The target is FliT, a flagellar protein from Rhodobacterales, and the sequence used here may be only one domain of it. FliT proteins are known as chaperones in flagellar assembly. The binder is a nanobody, a single antibody domain that meets its target mainly through three loops, CDR1, CDR2 and CDR3. Structures and outcomes alike in what follows were computed by a structure prediction model; no assay measured any of them.

Target sequence: MMKLLTDRMLDRWISRLEKISDDLDDEIGWVCQEMVDTEWRLDRDEHDDEEEHVREQVADLGLREVSLWAQIDRAGLLLQKYTEERERRADLSNHARLSEMAMRGEVPA

Starting nanobody: QVQLVESGGGLVQAGGSLRLSCAASGIELRYYFMAWYRQDPGKQRALVARIFTNGNTNYDDSVKGRFTISRDNAKNTVHLQMNSLKPEDTAVYYCNANRGSLGEDYWGQGTQVTVSS

A model of the two together, with the target as the first chain:
């Protein structure tokens, strides 16, 4: 549970999720580029005796693409939630500090 | 509500340059493949340029070396830098966000580009 993490652990998870998201973005870009290139070969009408193998390649890439989109969505959701919690903690800490200053007669700008 | 809003179109002389911009709201462009399409009267929209989530790009052969697609995830924008414009580049240009095989296509309203001789 995210709320049981220390601030340092939460910051480490945010950094890790950002790296995971970058790697997924990279991988799905390459998968979809390969699908475009493979589909182009089908459209050129030059692979009649290899057509079934090429169609299997496109289907395999499509399954991988769907799996990658699901992973991207999950990582993005977690990153959003962890980032929101970290911002919530920062806001609470800042509010507490400003309240303490006001009680001592220090006026925030 | 997802919105894509194109800007930067207009009238330019042949050999000139334009920079099209596409601003998105309601989605984070980081999670989408982005593209520019063009449409000629009476024809289907045709791909001009595409940028994948990893930064890889594809271009129609007619614009390679002249057009550059780019994205700015921090500003949630996509751009098409159009250099060495020709009269045949005249068209309505559309911004597109998509998730490949999942579909999830969003389109802008289009911006007119007119290149005079």

Residues are numbered sequentially along each chain, not by an antibody scheme.

The site lay on helices of the target, along two stretches: one running roughly from D22 to V36, the other from E65 to G76. It mixed acidic residues (D22, D25, D26, E65, D73) with nonpolar and aromatic ones (I28, W30, V66, W69, I72). In the starting model, the nanobody's R30 and R99 formed salt bridges with the acidic residues, while its F33, F52 and L102 packed against the greasier surface. Each candidate below was built on the baseline, meaning the best design up to that point.

## Y32N

The first candidate carried the mutation Y32N in CDR1. The baseline tyrosine sat beside residues that faced the target, but made no steady contact with it. Asparagine is smaller and polar, and has no aromatic ring. Here is what Y32N was predicted to do to this binder: it lowered affinity, by a large margin. The model no longer settled on a placement for the nanobody, so N32 had no contacts to read. Since Y32 had none either, the interface does not explain the loss. The baseline was unchanged.

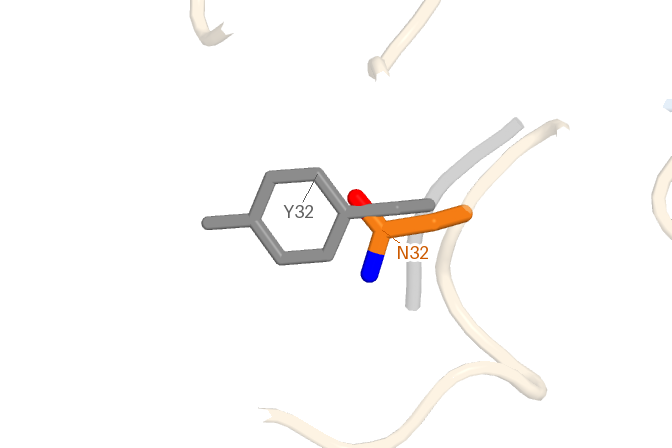
Close-up of Y32N, with the old tyrosine in gray and the new asparagine in orange; no target residue, which would be blue, is close enough to be drawn. Each close-up shows one of several predicted models, with close polar atoms joined by dashes; the text follows the consensus of the predictions, so the two can differ.

## R50D

The next mutation, R50D, fell in CDR2 and replaced a positive side chain with a shorter, negative one. In the baseline, R50 only grazed the target's V36. The R50D variant showed improved predicted binding to the target. D50 itself made no steady contact; the one gain came elsewhere, where the binder's F33 now also packed against the target's G29. The contacts do not show how the swap brought this about, and a negative charge is not an obvious match for so acidic a site. R50D was carried forward into the baseline.

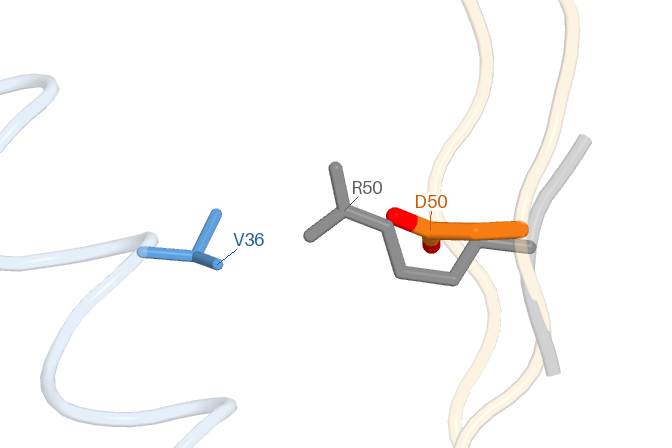
Close-up of R50D, with the target's V36 drawn.

## F33W

F33, in CDR1, packed against the target's I28, G29, C32 and W69. The mutation F33W kept an aromatic side chain there but made it larger. The call for F33W was that predicted binding was down, and far down. The nanobody lost its well-defined position on the target, leaving no contacts to assign to W33. Tryptophan's extra size may have been more than the space could take. The baseline kept its phenylalanine.

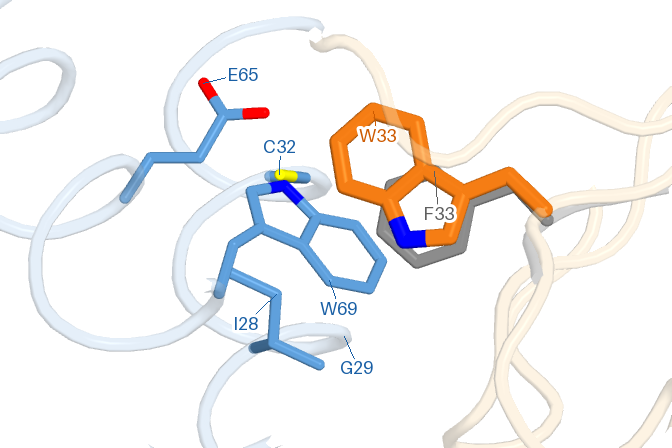
Close-up of F33W, with the variant laid onto the earlier design's pose and the target's I28, G29, C32, E65 and W69 drawn.

## F33Y

F33Y tested the same position with a nearly identical ring that carried one added hydroxyl group. The residue it replaced still packed against I28, G29, C32 and W69 of the target. From what the model said, F33Y likely diminished binding severely. Again no reliable arrangement of the two proteins emerged. The added polar group may have been unwelcome against a largely nonpolar surface. F33 stayed in the baseline.

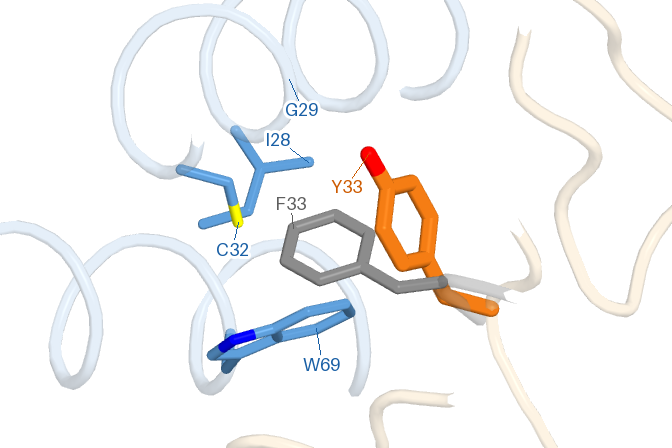
Close-up of F33Y, with the target's I28, G29, C32 and W69 drawn.

## R99L

R99, in CDR3, did several jobs in the baseline. Its backbone hydrogen-bonded to the target's W69, its side chain packed on that same tryptophan, and its charge formed a salt bridge with the target's D73. The mutation R99L kept a fair-sized side chain but removed the charge. The entry for R99L listed its predicted effect on binding as strongly unfavorable. The model could not place the variant with confidence. Leucine cannot form a salt bridge, so losing the partner for D73 is a likely reason. The mutation was dropped.

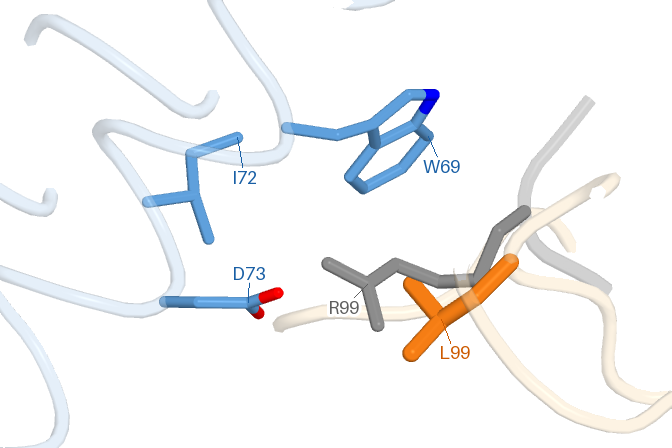
Close-up of R99L, with the variant laid onto the earlier design's pose and the target's W69, I72 and D73 drawn.

## R30N

In CDR1, R30 formed salt bridges with the target's D22 and D25. R30N put a neutral, shorter, polar side chain in its place. The variant was built from the baseline and, toward the target, was predicted to be much the weaker binder. Its position on FliT became uncertain, and N30 had no contacts that could be trusted. Asparagine carries no charge, so the two aspartates probably lost their positive partner. R30 was retained.

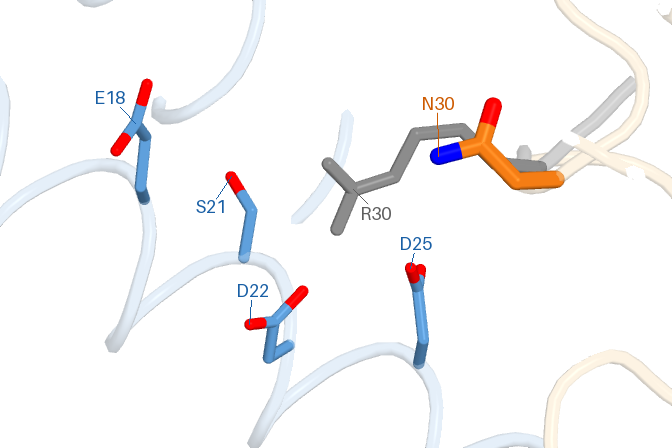
Close-up of R30N, with the variant laid onto the earlier design's pose and the target's E18, S21, D22 and D25 drawn.

## T57D

T57 lay in CDR2, where it came only lightly against the target's Q33. The mutation T57D exchanged its neutral hydroxyl-bearing side chain for a negatively charged one. Here is what T57D was predicted to do to this binder: it lowered affinity, again by a wide margin. No dependable complex was modelled. The contact given up was too slight to account for a drop of that size, so the cause remains open. The baseline did not change.

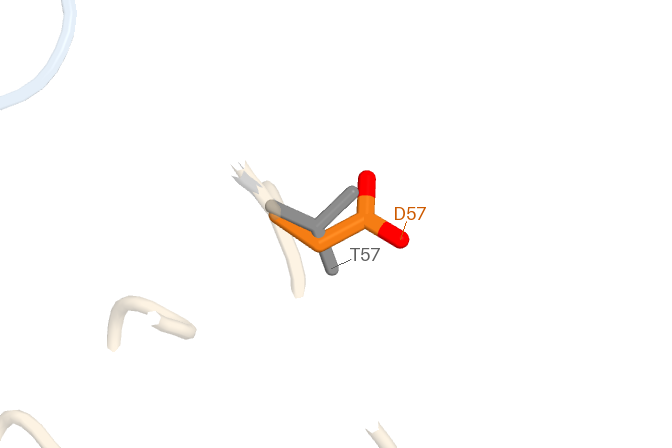
Close-up of T57D, with the variant laid onto the earlier design's pose; no target residue is close enough to be drawn.

## S101M

S101, in CDR3, hydrogen-bonded to the target's E65 through both its backbone and its side chain. S101M replaced this small polar residue with a longer, nonpolar one. The S101M variant showed greatly reduced predicted binding to the target. The model gave no firm placement from which to read contacts for M101. Methionine's side chain lacks the hydroxyl that serine offered to E65, which may be why the swap was costly. Serine stayed in the baseline.

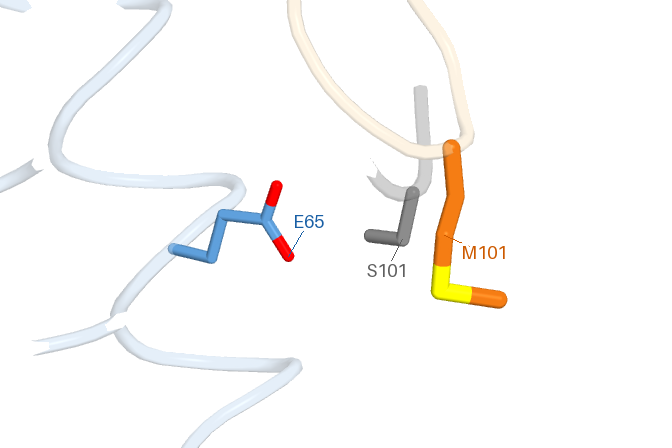
Close-up of S101M, with the variant laid onto the earlier design's pose and the target's E65 drawn.

## T57A

A second mutation at position 57, T57A, trimmed the side chain to a single methyl group. As before, the baseline threonine did no more than brush Q33 of the target. The call for T57A was that predicted binding was down sharply. The nanobody's placement was lost here too. A charged replacement and a small nonpolar one had now both failed in the model, yet the weak contact with Q33 explains neither result. T57 remained.

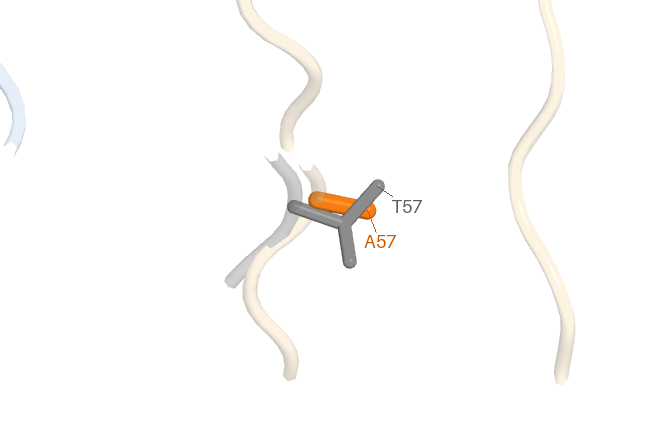
Close-up of T57A, with the variant laid onto the earlier design's pose; no target residue is close enough to be drawn.

## L102N

L102, in CDR3, packed against the target's V66 and W69. L102N substituted a polar side chain of similar size. From what the model said, L102N likely diminished binding, and heavily. The prediction offered no settled complex, and so no contacts for N102. A polar amide is a poor replacement for leucine against valine and tryptophan, which plausibly accounts for the result. The baseline kept L102.

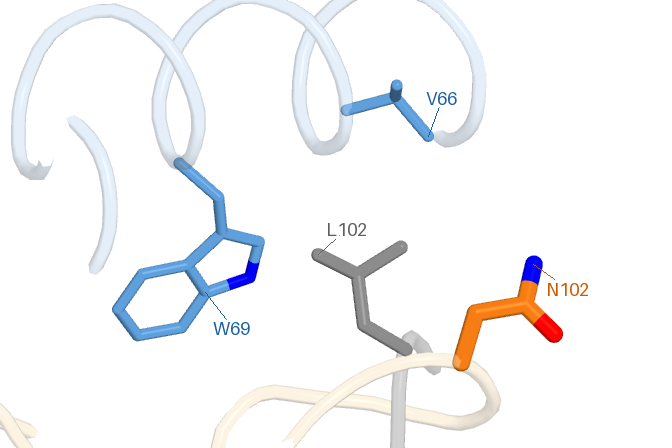
Close-up of L102N, with the variant laid onto the earlier design's pose and the target's V66 and W69 drawn.

## N56T

N56, in CDR2, packed against the target's W30 and Q33. The mutation N56T introduced another polar side chain, but one that is smaller and lacks the amide group. The entry for N56T listed its predicted effect on binding as highly unfavorable. The variant had no consistent seat on the target. Threonine may have been too small to fill the place asparagine held beside W30 and Q33, though the model does not show this directly. N56T was set aside.

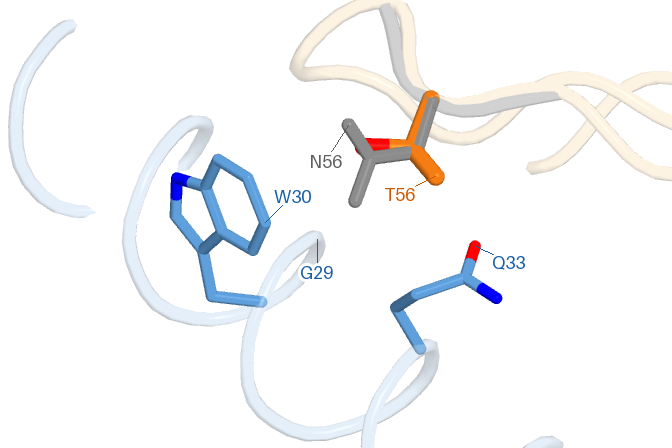
Close-up of N56T, with the variant laid onto the earlier design's pose and the target's G29, W30 and Q33 drawn.

## T53W

T53, in CDR2, packed on the target's D25, and its side chain hydrogen-bonded to that residue's backbone. T53W put the largest natural side chain in its place. The variant was built from the baseline and, toward the target, was predicted to be by far the weaker binder. The model failed to converge on a trustworthy complex. Tryptophan's bulk may have been too great for this spot. T53 was kept for the time being.

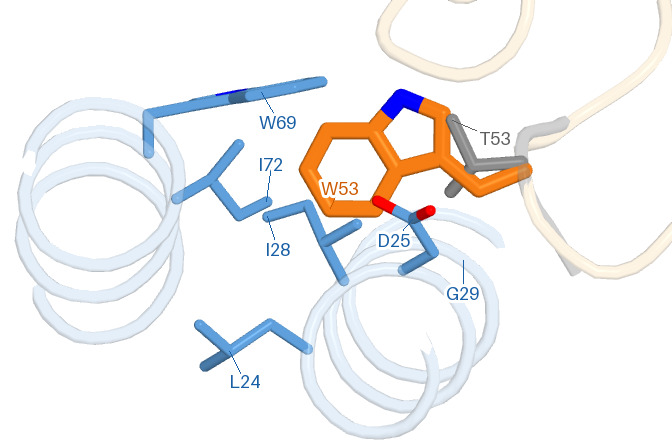
Close-up of T53W, with the variant laid onto the earlier design's pose and the target's L24, D25, I28, G29, W69 and I72 drawn.

## R99V

Position 99 was tested again with R99V, whose side chain is shorter than leucine's and equally uncharged. The baseline arginine still held its salt bridge with the target's D73, along with its packing and backbone hydrogen bond at W69. Here is what R99V was predicted to do to this binder: it lowered affinity greatly. The complex could not be placed reliably. As with leucine, the missing positive charge is the simplest explanation. R99 stayed.

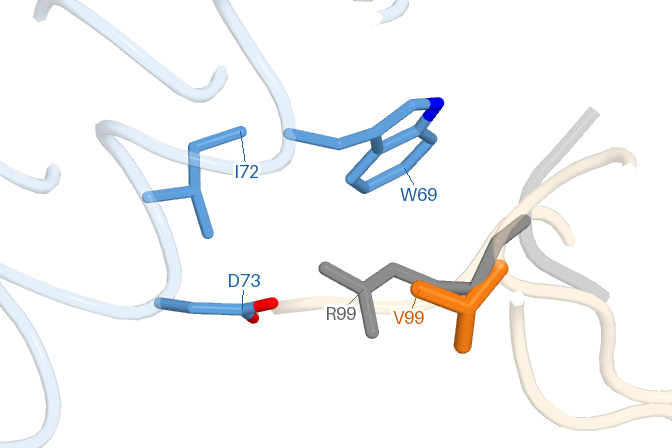
Close-up of R99V, with the variant laid onto the earlier design's pose and the target's W69, I72 and D73 drawn.

## S101D

S101D gave position 101 a side chain that was polar, like serine, but negatively charged. The baseline serine made its two kinds of hydrogen bond to the target's E65. The S101D variant showed severely reduced predicted binding to the target. No confident arrangement remained in which to locate D101. Aspartate and glutamate normally both carry negative charge, so repulsion from E65 is a reasonable inference. The baseline was left alone.

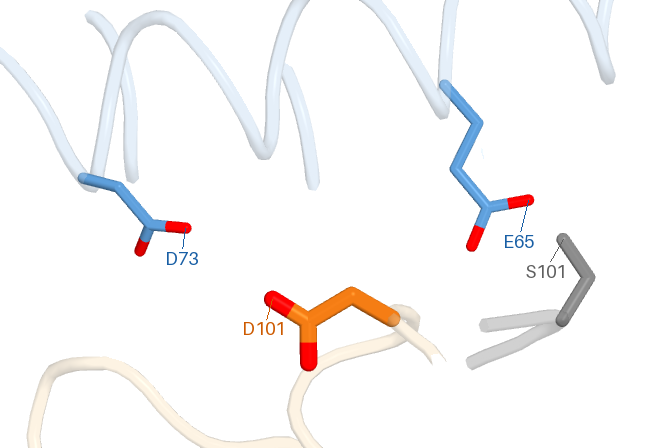
Close-up of S101D, with the variant laid onto the earlier design's pose and the target's E65 and D73 drawn.

## G100Y

G100 sat in CDR3 between R99 and S101 and lightly met the target's E65 and W69. G100Y replaced a residue with no side chain by one with a large aromatic ring. The call for G100Y was that predicted binding was far down. The nanobody's position on the target dissolved in the model. A bulky ring may not have fitted where glycine had passed so close to the target. Glycine was retained.

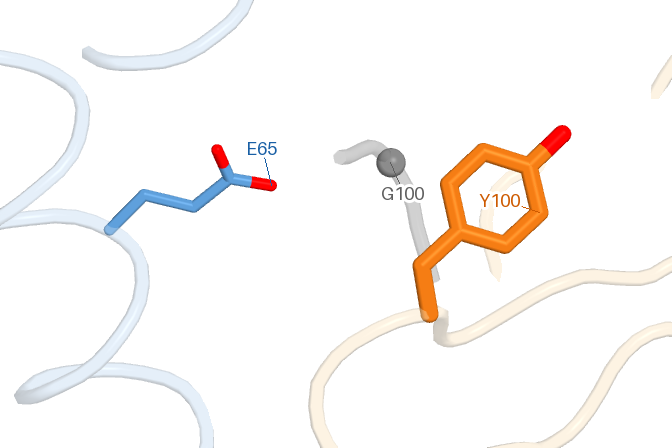
Close-up of G100Y, with the variant laid onto the earlier design's pose and the target's E65 drawn.

## T53M

T53M returned to position 53 with a long, flexible, nonpolar side chain. The threonine it replaced packed on the target's D25 and hydrogen-bonded to its backbone. From what the model said, T53M likely enhanced binding. M53 packed on D25, W69 and I72, and the whole pose shifted. The binder's Y31 now also packed on G76, and its N54 packed on D25 and hydrogen-bonded to D26. There were losses too: R30 gave up its salt bridge with D22, and F52 its packing on C32 and Q33. Methionine's nonpolar reach toward W69 and I72 may have outweighed them. T53M joined R50D in the baseline.

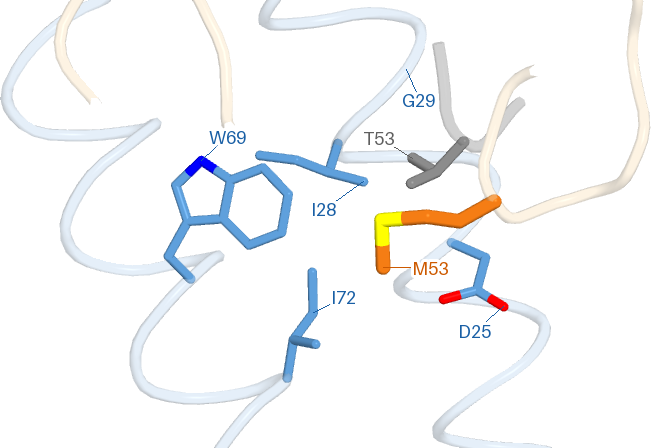
Close-up of T53M, with the target's D25, I28, G29, W69 and I72 drawn.

## Y31R

Y31, in CDR1, packed on the target's I72 and G76 in the new baseline. Y31R replaced its aromatic ring with a long, positively charged chain. The entry for Y31R listed its predicted effect on binding as strongly unfavorable. This time contacts could be read: R31 merely skimmed W69, D73, G76 and L77, and the neighboring R30 lost its salt bridge with D25. M53 gained packing on I28, N54 packed on D26, and the backbone of S101 hydrogen-bonded to E65, but these gains did not rescue the design. Arginine probably could not replace the ring's packing. Y31 stayed.

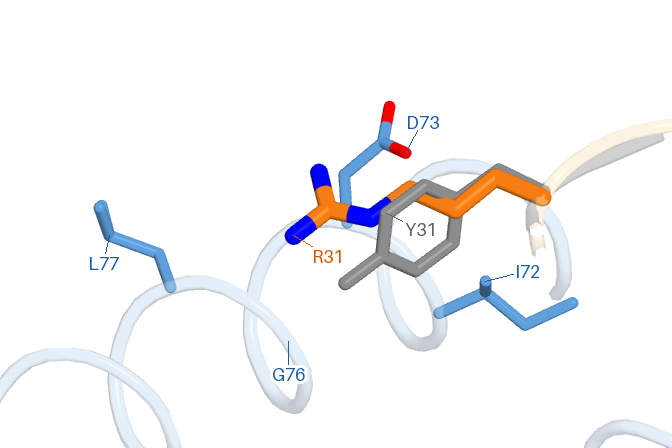
Close-up of Y31R, with the target's I72, D73, G76 and L77 drawn.

## What this target wants from a binder

The best design overall was the starting nanobody with R50D + T53M. It was predicted to be far better than the start, with moderate confidence in its interface.

Final nanobody: QVQLVESGGGLVQAGGSLRLSCAASGIELRYYFMAWYRQDPGKQRALVADIFMNGNTNYDDSVKGRFTISRDNAKNTVHLQMNSLKPEDTAVYYCNANRGSLGEDYWGQGTQVTVSS

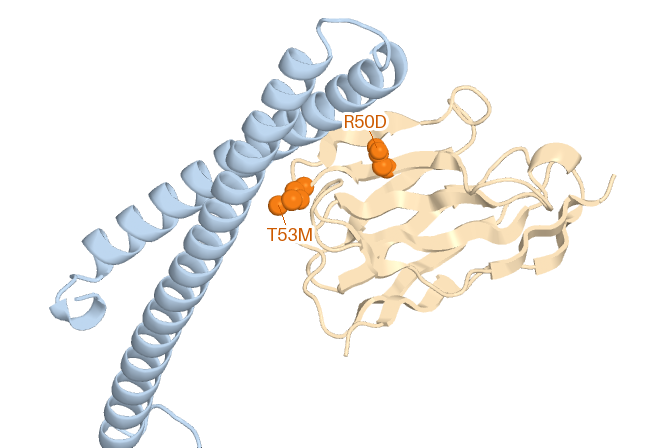
The whole final complex, with the target in pale blue, the binder in pale orange, and the side chains that differ from the start shown as orange spheres.

The predictions favor a binder that joins positive charge to nonpolar packing. Two arginines supply the charge: R30 facing the target's D25, and R99 facing D73 while also packing on W69. Every uncharged replacement tried at these positions was predicted to be far worse.

Between those charges, position 33 favors phenylalanine itself, against I28, G29, C32 and W69; a larger ring and a hydroxylated one both fared badly. Position 31 favors tyrosine's packing on I72 and G76 over arginine. Position 53 favors a flexible nonpolar side chain such as methionine, which reaches W69 and I72, while tryptophan there was probably too bulky.

The other lessons carry more doubt. Serine at 101, leucine at 102 and asparagine at 56 outperformed their replacements, but they were tested before T53M shifted the pose, and their contacts are not prominent in the final model. With that caution, the predictions favor avoiding nonpolar or negative side chains near E65, polar ones against V66 and W69, and bulk at G100. Y32 and T57 also appear best left alone, for reasons the contacts do not reveal. The benefit of aspartate at 50 is equally unexplained, so it should not be read as a general call for negative charge at this acidic site.